Scientist: What surface does this nanobody cover on its target, a DUF952 domain-containing protein from Dikarya?

Colleague: A patch of helix, strand and loop, with aromatic side chains and prolines among charged residues.

Scientist: Here are the sequences, numbered sequentially along each chain rather than by an antibody scheme.

Target: MAEPDPLKPTYVYKLTPSTTPPPSPLPSILPVSPLDRSSGFIHLSTSLQVLNTLKFFFPSDPKVFVLRIPYSGDVEKNIRWEDPKAEVCGPRGGEGMFPHLYNGLKLGEDEVDSVRVLERDLDKEDGWEEALKNAEGWLVY

Starting nanobody: DVQLQESGGGLVQAGGSLRLSCAASGSVDSFWVMGWWRQAPGKEREFVARILIDGETALADSVKGRFTISIDSAENTLALQMNRLKPEDTAVYYCFAFGGNVYWGQGTQVTVSS

This is the structural model for those sequences.
């Protein structure tokens, strides 16, 4: 019988800039970012990876939208756990392994169960750390 | 393991220019993000500029229009061109790379005299 796998996340997350806010209500397919288009897969993060993504991809954004995606069903089936360049496949939840969704660049109301806005103080080095503190009950592994 | 080394810092008069470079032990084209942060005496480290693997750039408002970030694949370096320098740009400038892990350089001093 399978034991609970502590490396299996409950959710994975898509971060989008405030300049391309997700429509409310969500459409069946959101616009595809240039990075995702050029990669051929949707770049996602676990809850443990969100902070570095915020700090280094979104260092000058005052707010970022976070789309929470249940790690189950077709999403789970189509996720490969890869290094950032998608050159090496590794174990789920392994160090340096990121969830990449290979489903034909489809992300929308069928995949996303919740959307949250994170707002940070641009004048503080730890502004994203503070913003994540306010989301800690929602941002679950 | 990736090592980053900054160069090109120094003393310059206000209104002048400097070009910082960051050499990486691995390919500069292999990171999701590379960029620059800086820390002035007695202040927190602050974002300066970053460039994504697809070439998209972002700059802090305080340097927009004056600084340009680029990757030189032939030299395998990240560069920061700093024009119209002001005394408030005085800081240690740190190169960073993010590609799974975060890597930082040791920093290079830029001093802008009035």
């Amino acid at each position: 019988m399978a034991e609970p796998d502590p490396l299996k996340p409950t959710y994975v997350y898509k971060l989008t800039p405030s300049t391309t806010p997700p429509p409310s209500p969500l459409p069946s397919i959101l616009p595809v970012s240039p990075l995702d288009r050029s990669s051929g897969f949707i770049h996602l993060s676990t809850s443990l990876q969100v902070l570095n993504t915020l700090k280094f991809f979104f260092p000058s954004d005052p707010k970022v939208f976070v789309l929470r995606i249940p790690y189950s069903g077709d999403v789970e089936k189509n996720i490969r756990w890869e290094d950032p360049k998608a050159e090496v496949c590794g174990p789920r939840g392994g160090e340096g392994m990121f969830p990449h969704l290979y489903n034909g660049l489809k992300l929308g109301e069928d995949e996303v169960d919740s959307v949250r806005v994170l707002e940070r103080d641009l004048d503080k080095e730890d502004g994203w750390e503070e913003a994540l503190k306010n989301a800690e009950g929602w941002l679950v592994y | 393991d990736v090592q980053l080394q900054e160069s090109g810092g120094g003393l310059v008069q206000a209104g002048g220019s400097l070009r910082l470079s960051c050499a990486a032990s691995g390919s500069v084209d292999s990171f999701w993000v590379m960029g620059w942060w800086r820390q002035a005496p007695g202040k927190e480290r602050e974002f300066v500029a970053r460039i994504l693997i697809d070439g998209e750039t972002a700059l802090a408002d305080s340097v927009k229009g004056r600084f340009t970030i680029s990757i030189d694949s032939a030299e395998n370096t990240l560069a920061l061109q700093m024009n119209r320098l002001k005394p408030e740009d005085t800081a240690v400038y740190y190169c960073f790379a993010f590609g799974g892990n975060v890597y930082w350089g040791q920093g290079t001093q830029v001093t802008v005299s009035s």

Colleague: The structures are computed, and every effect on binding is a prediction from the modelled interface, not a measurement.

Scientist: What about mutating the nanobody's arginine 50 to leucine in CDR2, with glycine 100 to isoleucine in CDR3?

Colleague: That is predicted to diminish binding sharply. Arg50 hydrogen-bonds to the target's Phe57 backbone and rests against its Pro59, while Gly100 grazes its Pro84 and Phe98. Leucine cannot make that bond, but the candidate has no reliable placement, and either mutation could be responsible.

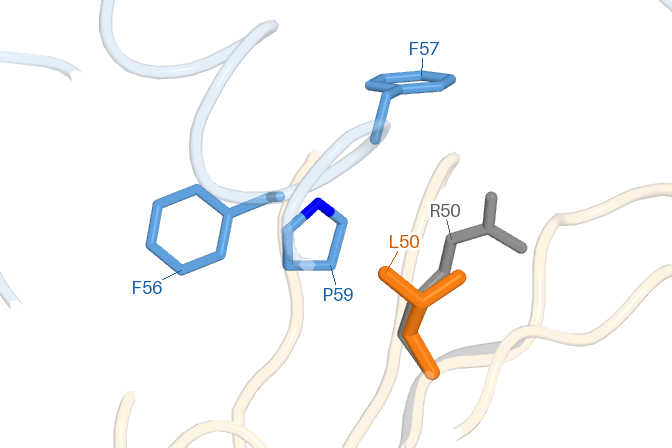
Arginine 50 to leucine, overlaid on the earlier pose, with the old side chain gray, the new orange, and target Phe56, Phe57 and Pro59 blue. Here and below, any dashes link polar atoms that lie close in one sampled model; some don't hold up in repeat predictions, and the text doesn't count them.

Scientist: And valine 33 to leucine, in CDR1?

Colleague: The prediction is damaging. Both side chains meet target Phe56 and Phe57, but nanobody Phe47 loses target Ser60, and Arg50 loses target Pro59. The extra length may nudge those neighbours away.

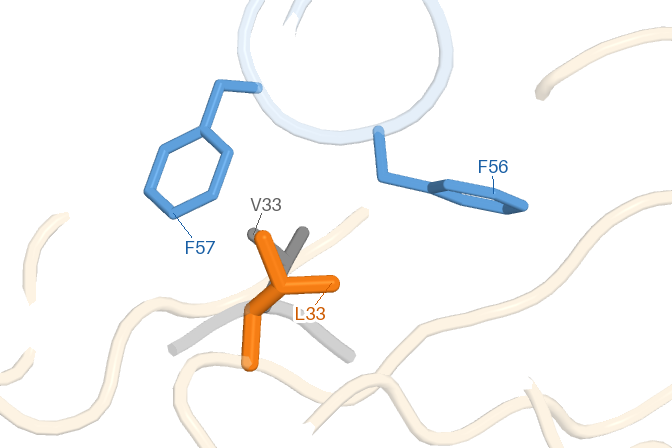
Valine 33 to leucine, beside target Phe56 and Phe57.

Scientist: Phenylalanine 98 to tyrosine, in CDR3?

Colleague: This is predicted to boost binding and becomes the current lead. The ring keeps target Asn52, Phe56 and Phe57 and now reaches the target's own Phe98. The hydroxyl plausibly extends the fit without sacrificing aromatic packing.

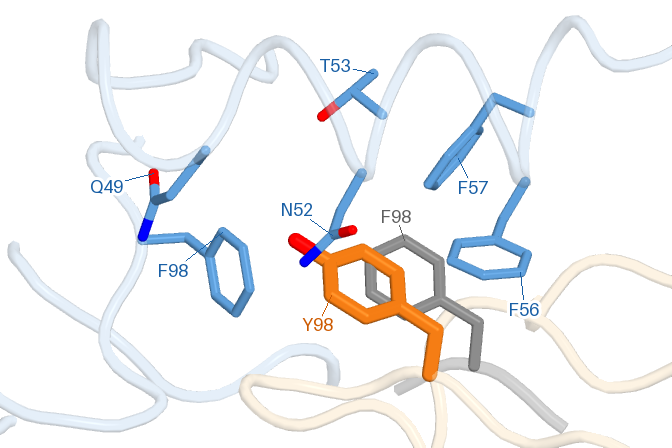
Phenylalanine 98 to tyrosine, among target Asn52, Phe56, Phe57 and Phe98.

Scientist: How does phenylalanine 31 to isoleucine fare, in CDR1?

Colleague: It is predicted to be very damaging. Phe31 has no consistent target contact, and isoleucine only brushes target Lys85, so contacts don't explain it. Perhaps the ring supports the loop's shape.

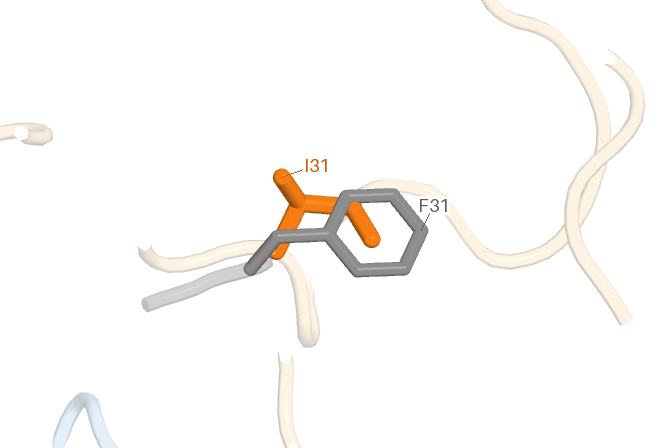
Phenylalanine 31 to isoleucine, with no target residue close enough to draw.

Scientist: Aspartate 54 to tyrosine in CDR2, together with asparagine 101 to serine in CDR3?

Colleague: Binding is predicted to diminish greatly. Tyr54 keeps aspartate's contact with target Leu35 and adds a hydrogen bond to target Ser39. Ser101 hydrogen-bonds to target Glu95, which asparagine only skims. These gains don't account for the result, and neither mutation can be singled out.

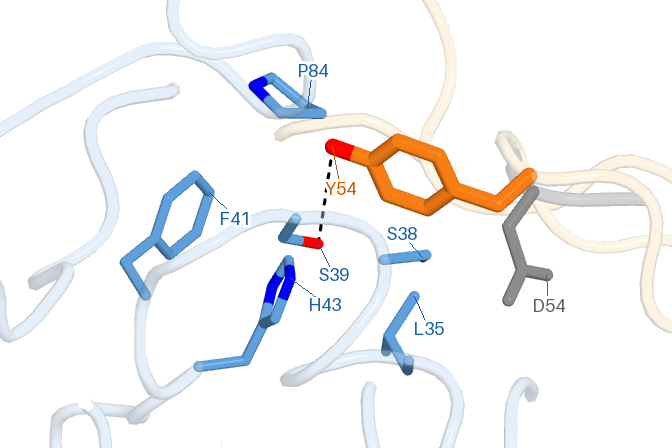
Aspartate 54 to tyrosine, near target Leu35, Ser38 and Ser39.

Scientist: What about aspartate 54 to asparagine?

Colleague: Predicted to be advantageous, so it joins Tyr98 in the current lead. The contact with target Leu35 persists, and nanobody Glu56 now meets target Pro34. A neutral amide may sit more comfortably beside leucine in this design.

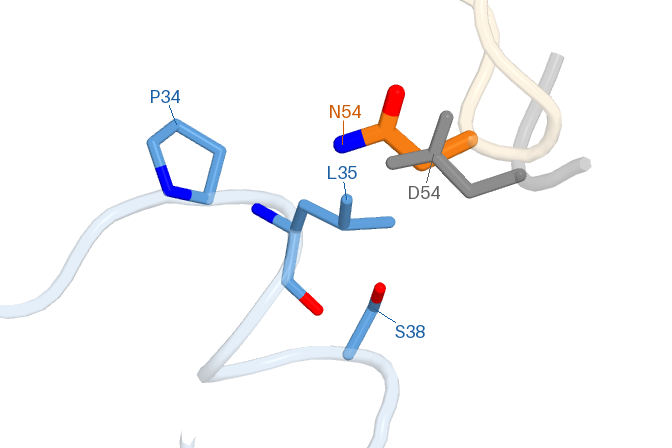
Aspartate 54 to asparagine, near target Pro34, Leu35 and Ser38.

Scientist: Tryptophan 32 to glutamine, in CDR1?

Colleague: It is predicted to be tolerated, with no clear gain, so tryptophan stays. Glutamine retains target Phe57 and Pro84 but gives up target Phe98 and a hydrogen bond to the Pro84 backbone. Those particular contacts seem dispensable here.

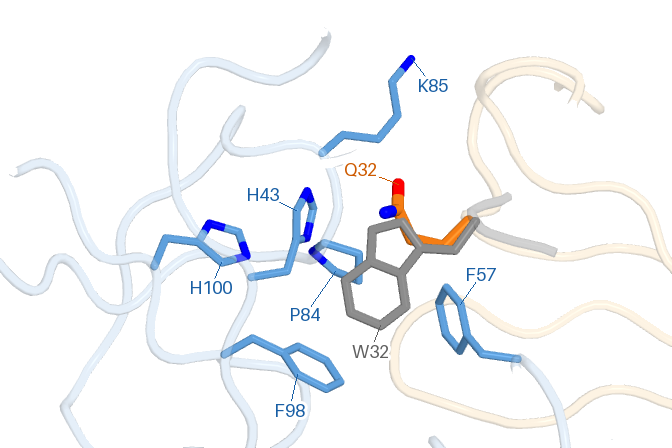
Tryptophan 32 to glutamine, among target His43, Phe57, Pro84 and Phe98.

Scientist: Glutamate 56 to isoleucine, in CDR2?

Colleague: That is predicted to diminish binding severely. Both residues lie against target Pro34, so the contacts offer no explanation. This position may prefer a flexible, water-friendly side chain.

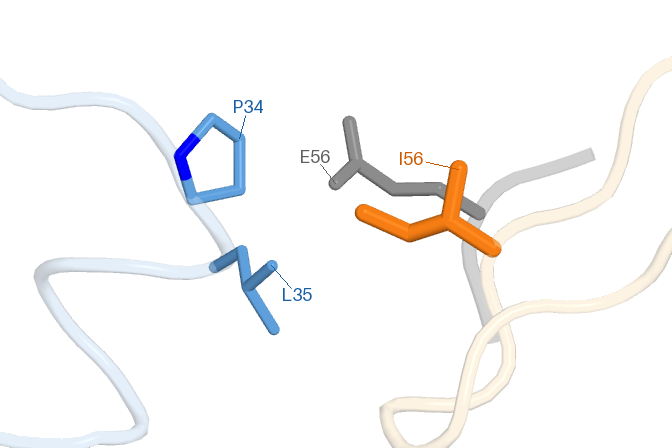
Glutamate 56 to isoleucine, beside target Pro34 and Leu35.

Scientist: Suppose we pair valine 33 to proline with valine 102 to tyrosine, in CDR3?

Colleague: The pair is predicted to be highly damaging. Both valines touch target Phe56, and Val33 also meets target Phe57. The candidate finds no dependable pose. Proline could distort the backbone, or tyrosine could crowd the site.

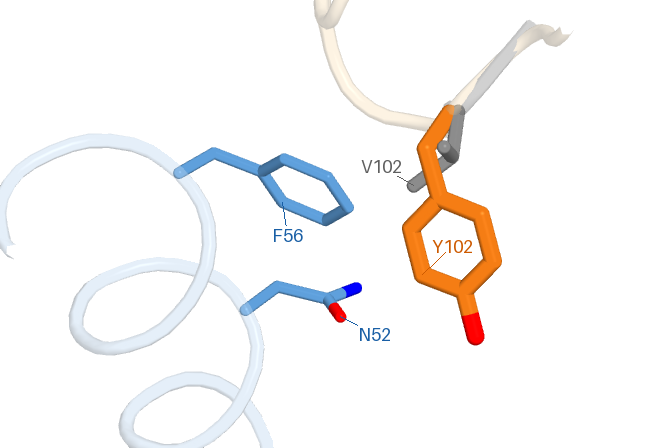
Valine 102 to tyrosine, overlaid on the earlier pose near target Asn52 and Phe56.

Scientist: Serine 30 to threonine, in CDR1?

Colleague: Predicted binding is essentially unchanged, and serine is kept. Either residue leans on target Lys85, and the added methyl appears to contribute little.

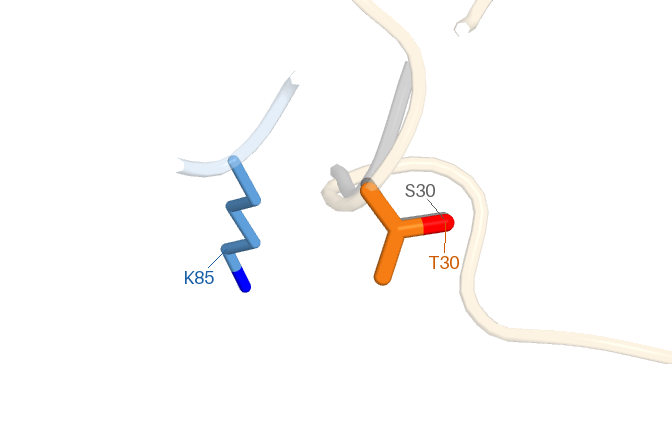
Serine 30 to threonine, beside target Lys85.

Scientist: Arginine 50 to leucine, this time with glycine 100 to tryptophan?

Colleague: A steep drop in binding is predicted. Arginine's bond to the target's Phe57 backbone is again forfeited, and a large ring replaces the glycine near target Pro84 and Phe98. The pose is uncertain. Leu50 is common to both such pairs, but so is bulk at position 100, leaving the cause open.

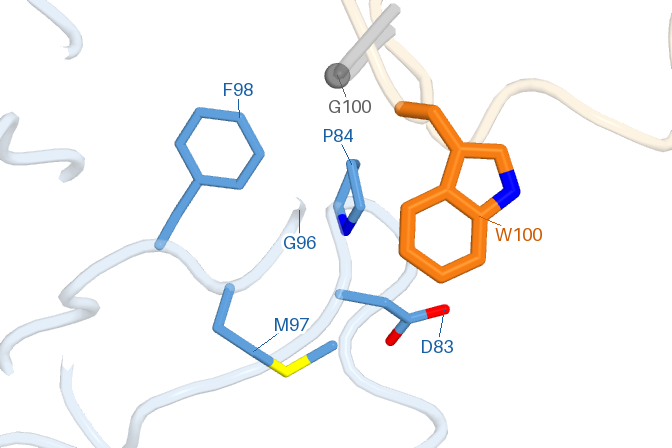
Glycine 100 to tryptophan, near target Pro84, Gly96 and Phe98.

Scientist: Tryptophan 32 to tyrosine, with asparagine 54 back to aspartate?

Colleague: Together they are predicted to boost binding, giving a new current lead. Tyr32 keeps target Phe57, Pro84 and Phe98, and replaces tryptophan's backbone bond with hydrogen bonds to target His43 and His100. Asp54 still touches target Leu35. Nanobody Ile53 gains target Pro84, while Glu56 loses target Pro34. Only Tyr32 separates this candidate from the earlier lead carrying Asp54 and Tyr98, which points to tyrosine as the source of the gain.

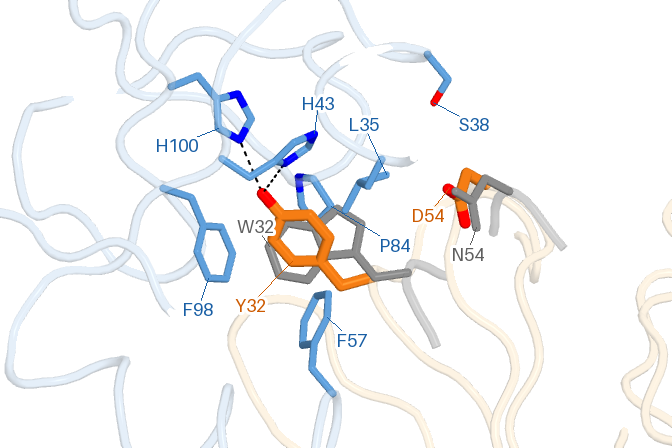
Tryptophan 32 to tyrosine and asparagine 54 to aspartate, with target Leu35, His43, Phe57, Pro84 and His100.

Scientist: Then tyrosine 32 to isoleucine?

Colleague: That is predicted to diminish binding. Isoleucine keeps target Phe57 and Pro84 but loses both histidines and target Phe98. Nanobody Ile53 and Tyr98 each shed a contact, and a new backbone bond from nanobody Asp29 to target Lys85 apparently cannot compensate.

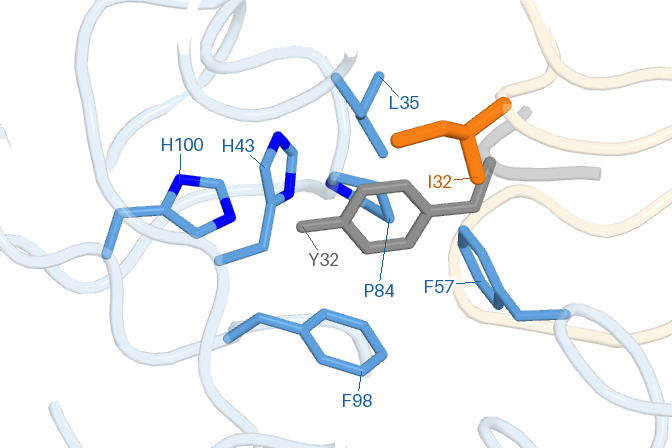
Tyrosine 32 to isoleucine, among target His43, Phe57, Pro84 and His100.

Scientist: Serine 30 to asparagine?

Colleague: It is predicted to be tolerated without benefit, so serine remains. Both skim target Pro84 and Lys85. Asparagine also brushes target Glu87, and nanobody Arg45 gains packing against target Glu125. Position 30 seems peripheral.

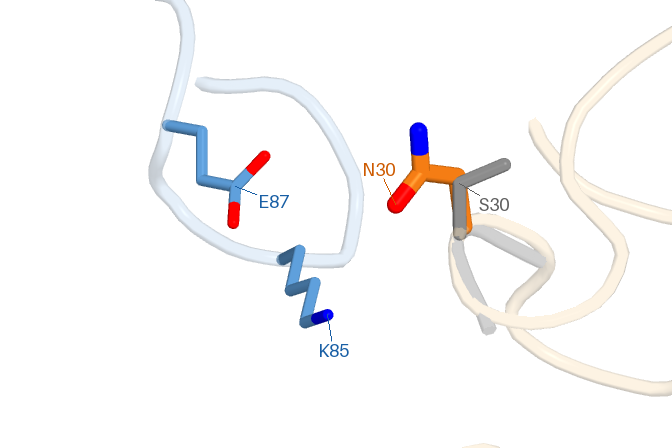
Serine 30 to asparagine, near target Lys85 and Glu87.

Scientist: Valine 33 to tyrosine, with valine 102 to glutamine?

Colleague: The predicted damage is large. The valines' snug packing on target Phe56 may not survive a bulky ring or a polar amide, but without a trustworthy pose that remains an inference, and the two cannot be separated.

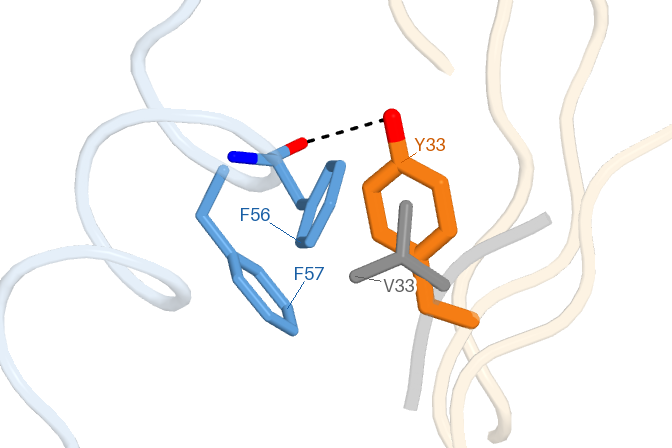
Valine 33 to tyrosine, beside target Phe56 and Phe57.

Scientist: Which design comes out best overall?

Colleague: The one carrying tryptophan 32 to tyrosine and phenylalanine 98 to tyrosine. It has a confidently modelled interface and is predicted to bind far better than the start.

Final nanobody: DVQLQESGGGLVQAGGSLRLSCAASGSVDSFYVMGWWRQAPGKEREFVARILIDGETALADSVKGRFTISIDSAENTLALQMNRLKPEDTAVYYCFAYGGNVYWGQGTQVTVSS

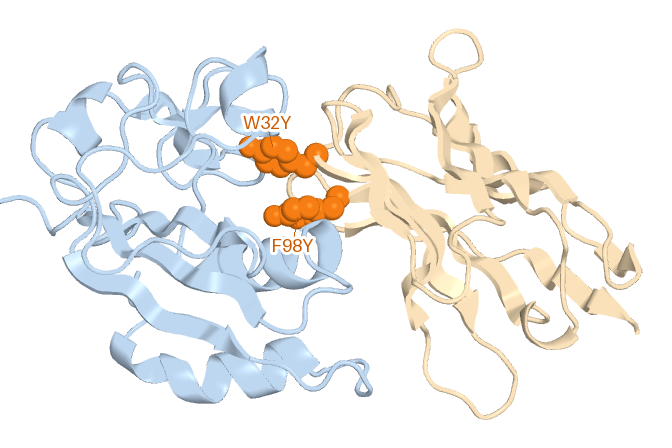
The final complex, with the target pale blue, the nanobody pale orange and the changed side chains as orange spheres.

Scientist: So what does this target want from a binder?

Colleague: The predictions favor hydrophobic cover for target Phe56 and Phe57, supplied by nanobody Val33, Leu52, Phe96, Tyr98, Val102 and Trp104. They favor tyrosine at 98 for its reach, and at 32 for bonding to the target's histidines. Around that core, nanobody Arg50 bonds to the target's Phe57 backbone, Phe47 covers target Pro59 and Ser60, and Arg45 forms a salt bridge with target Glu125. Position 30 accepts small polar residues, and 54 accommodates aspartate or asparagine.

They disfavor enlarging Val33 and placing isoleucine at 31, 32 or 56. Replacing Arg50, Gly100, Asn101 or Val102, or putting tyrosine at 54, also looks risky, though that evidence comes only from paired mutations.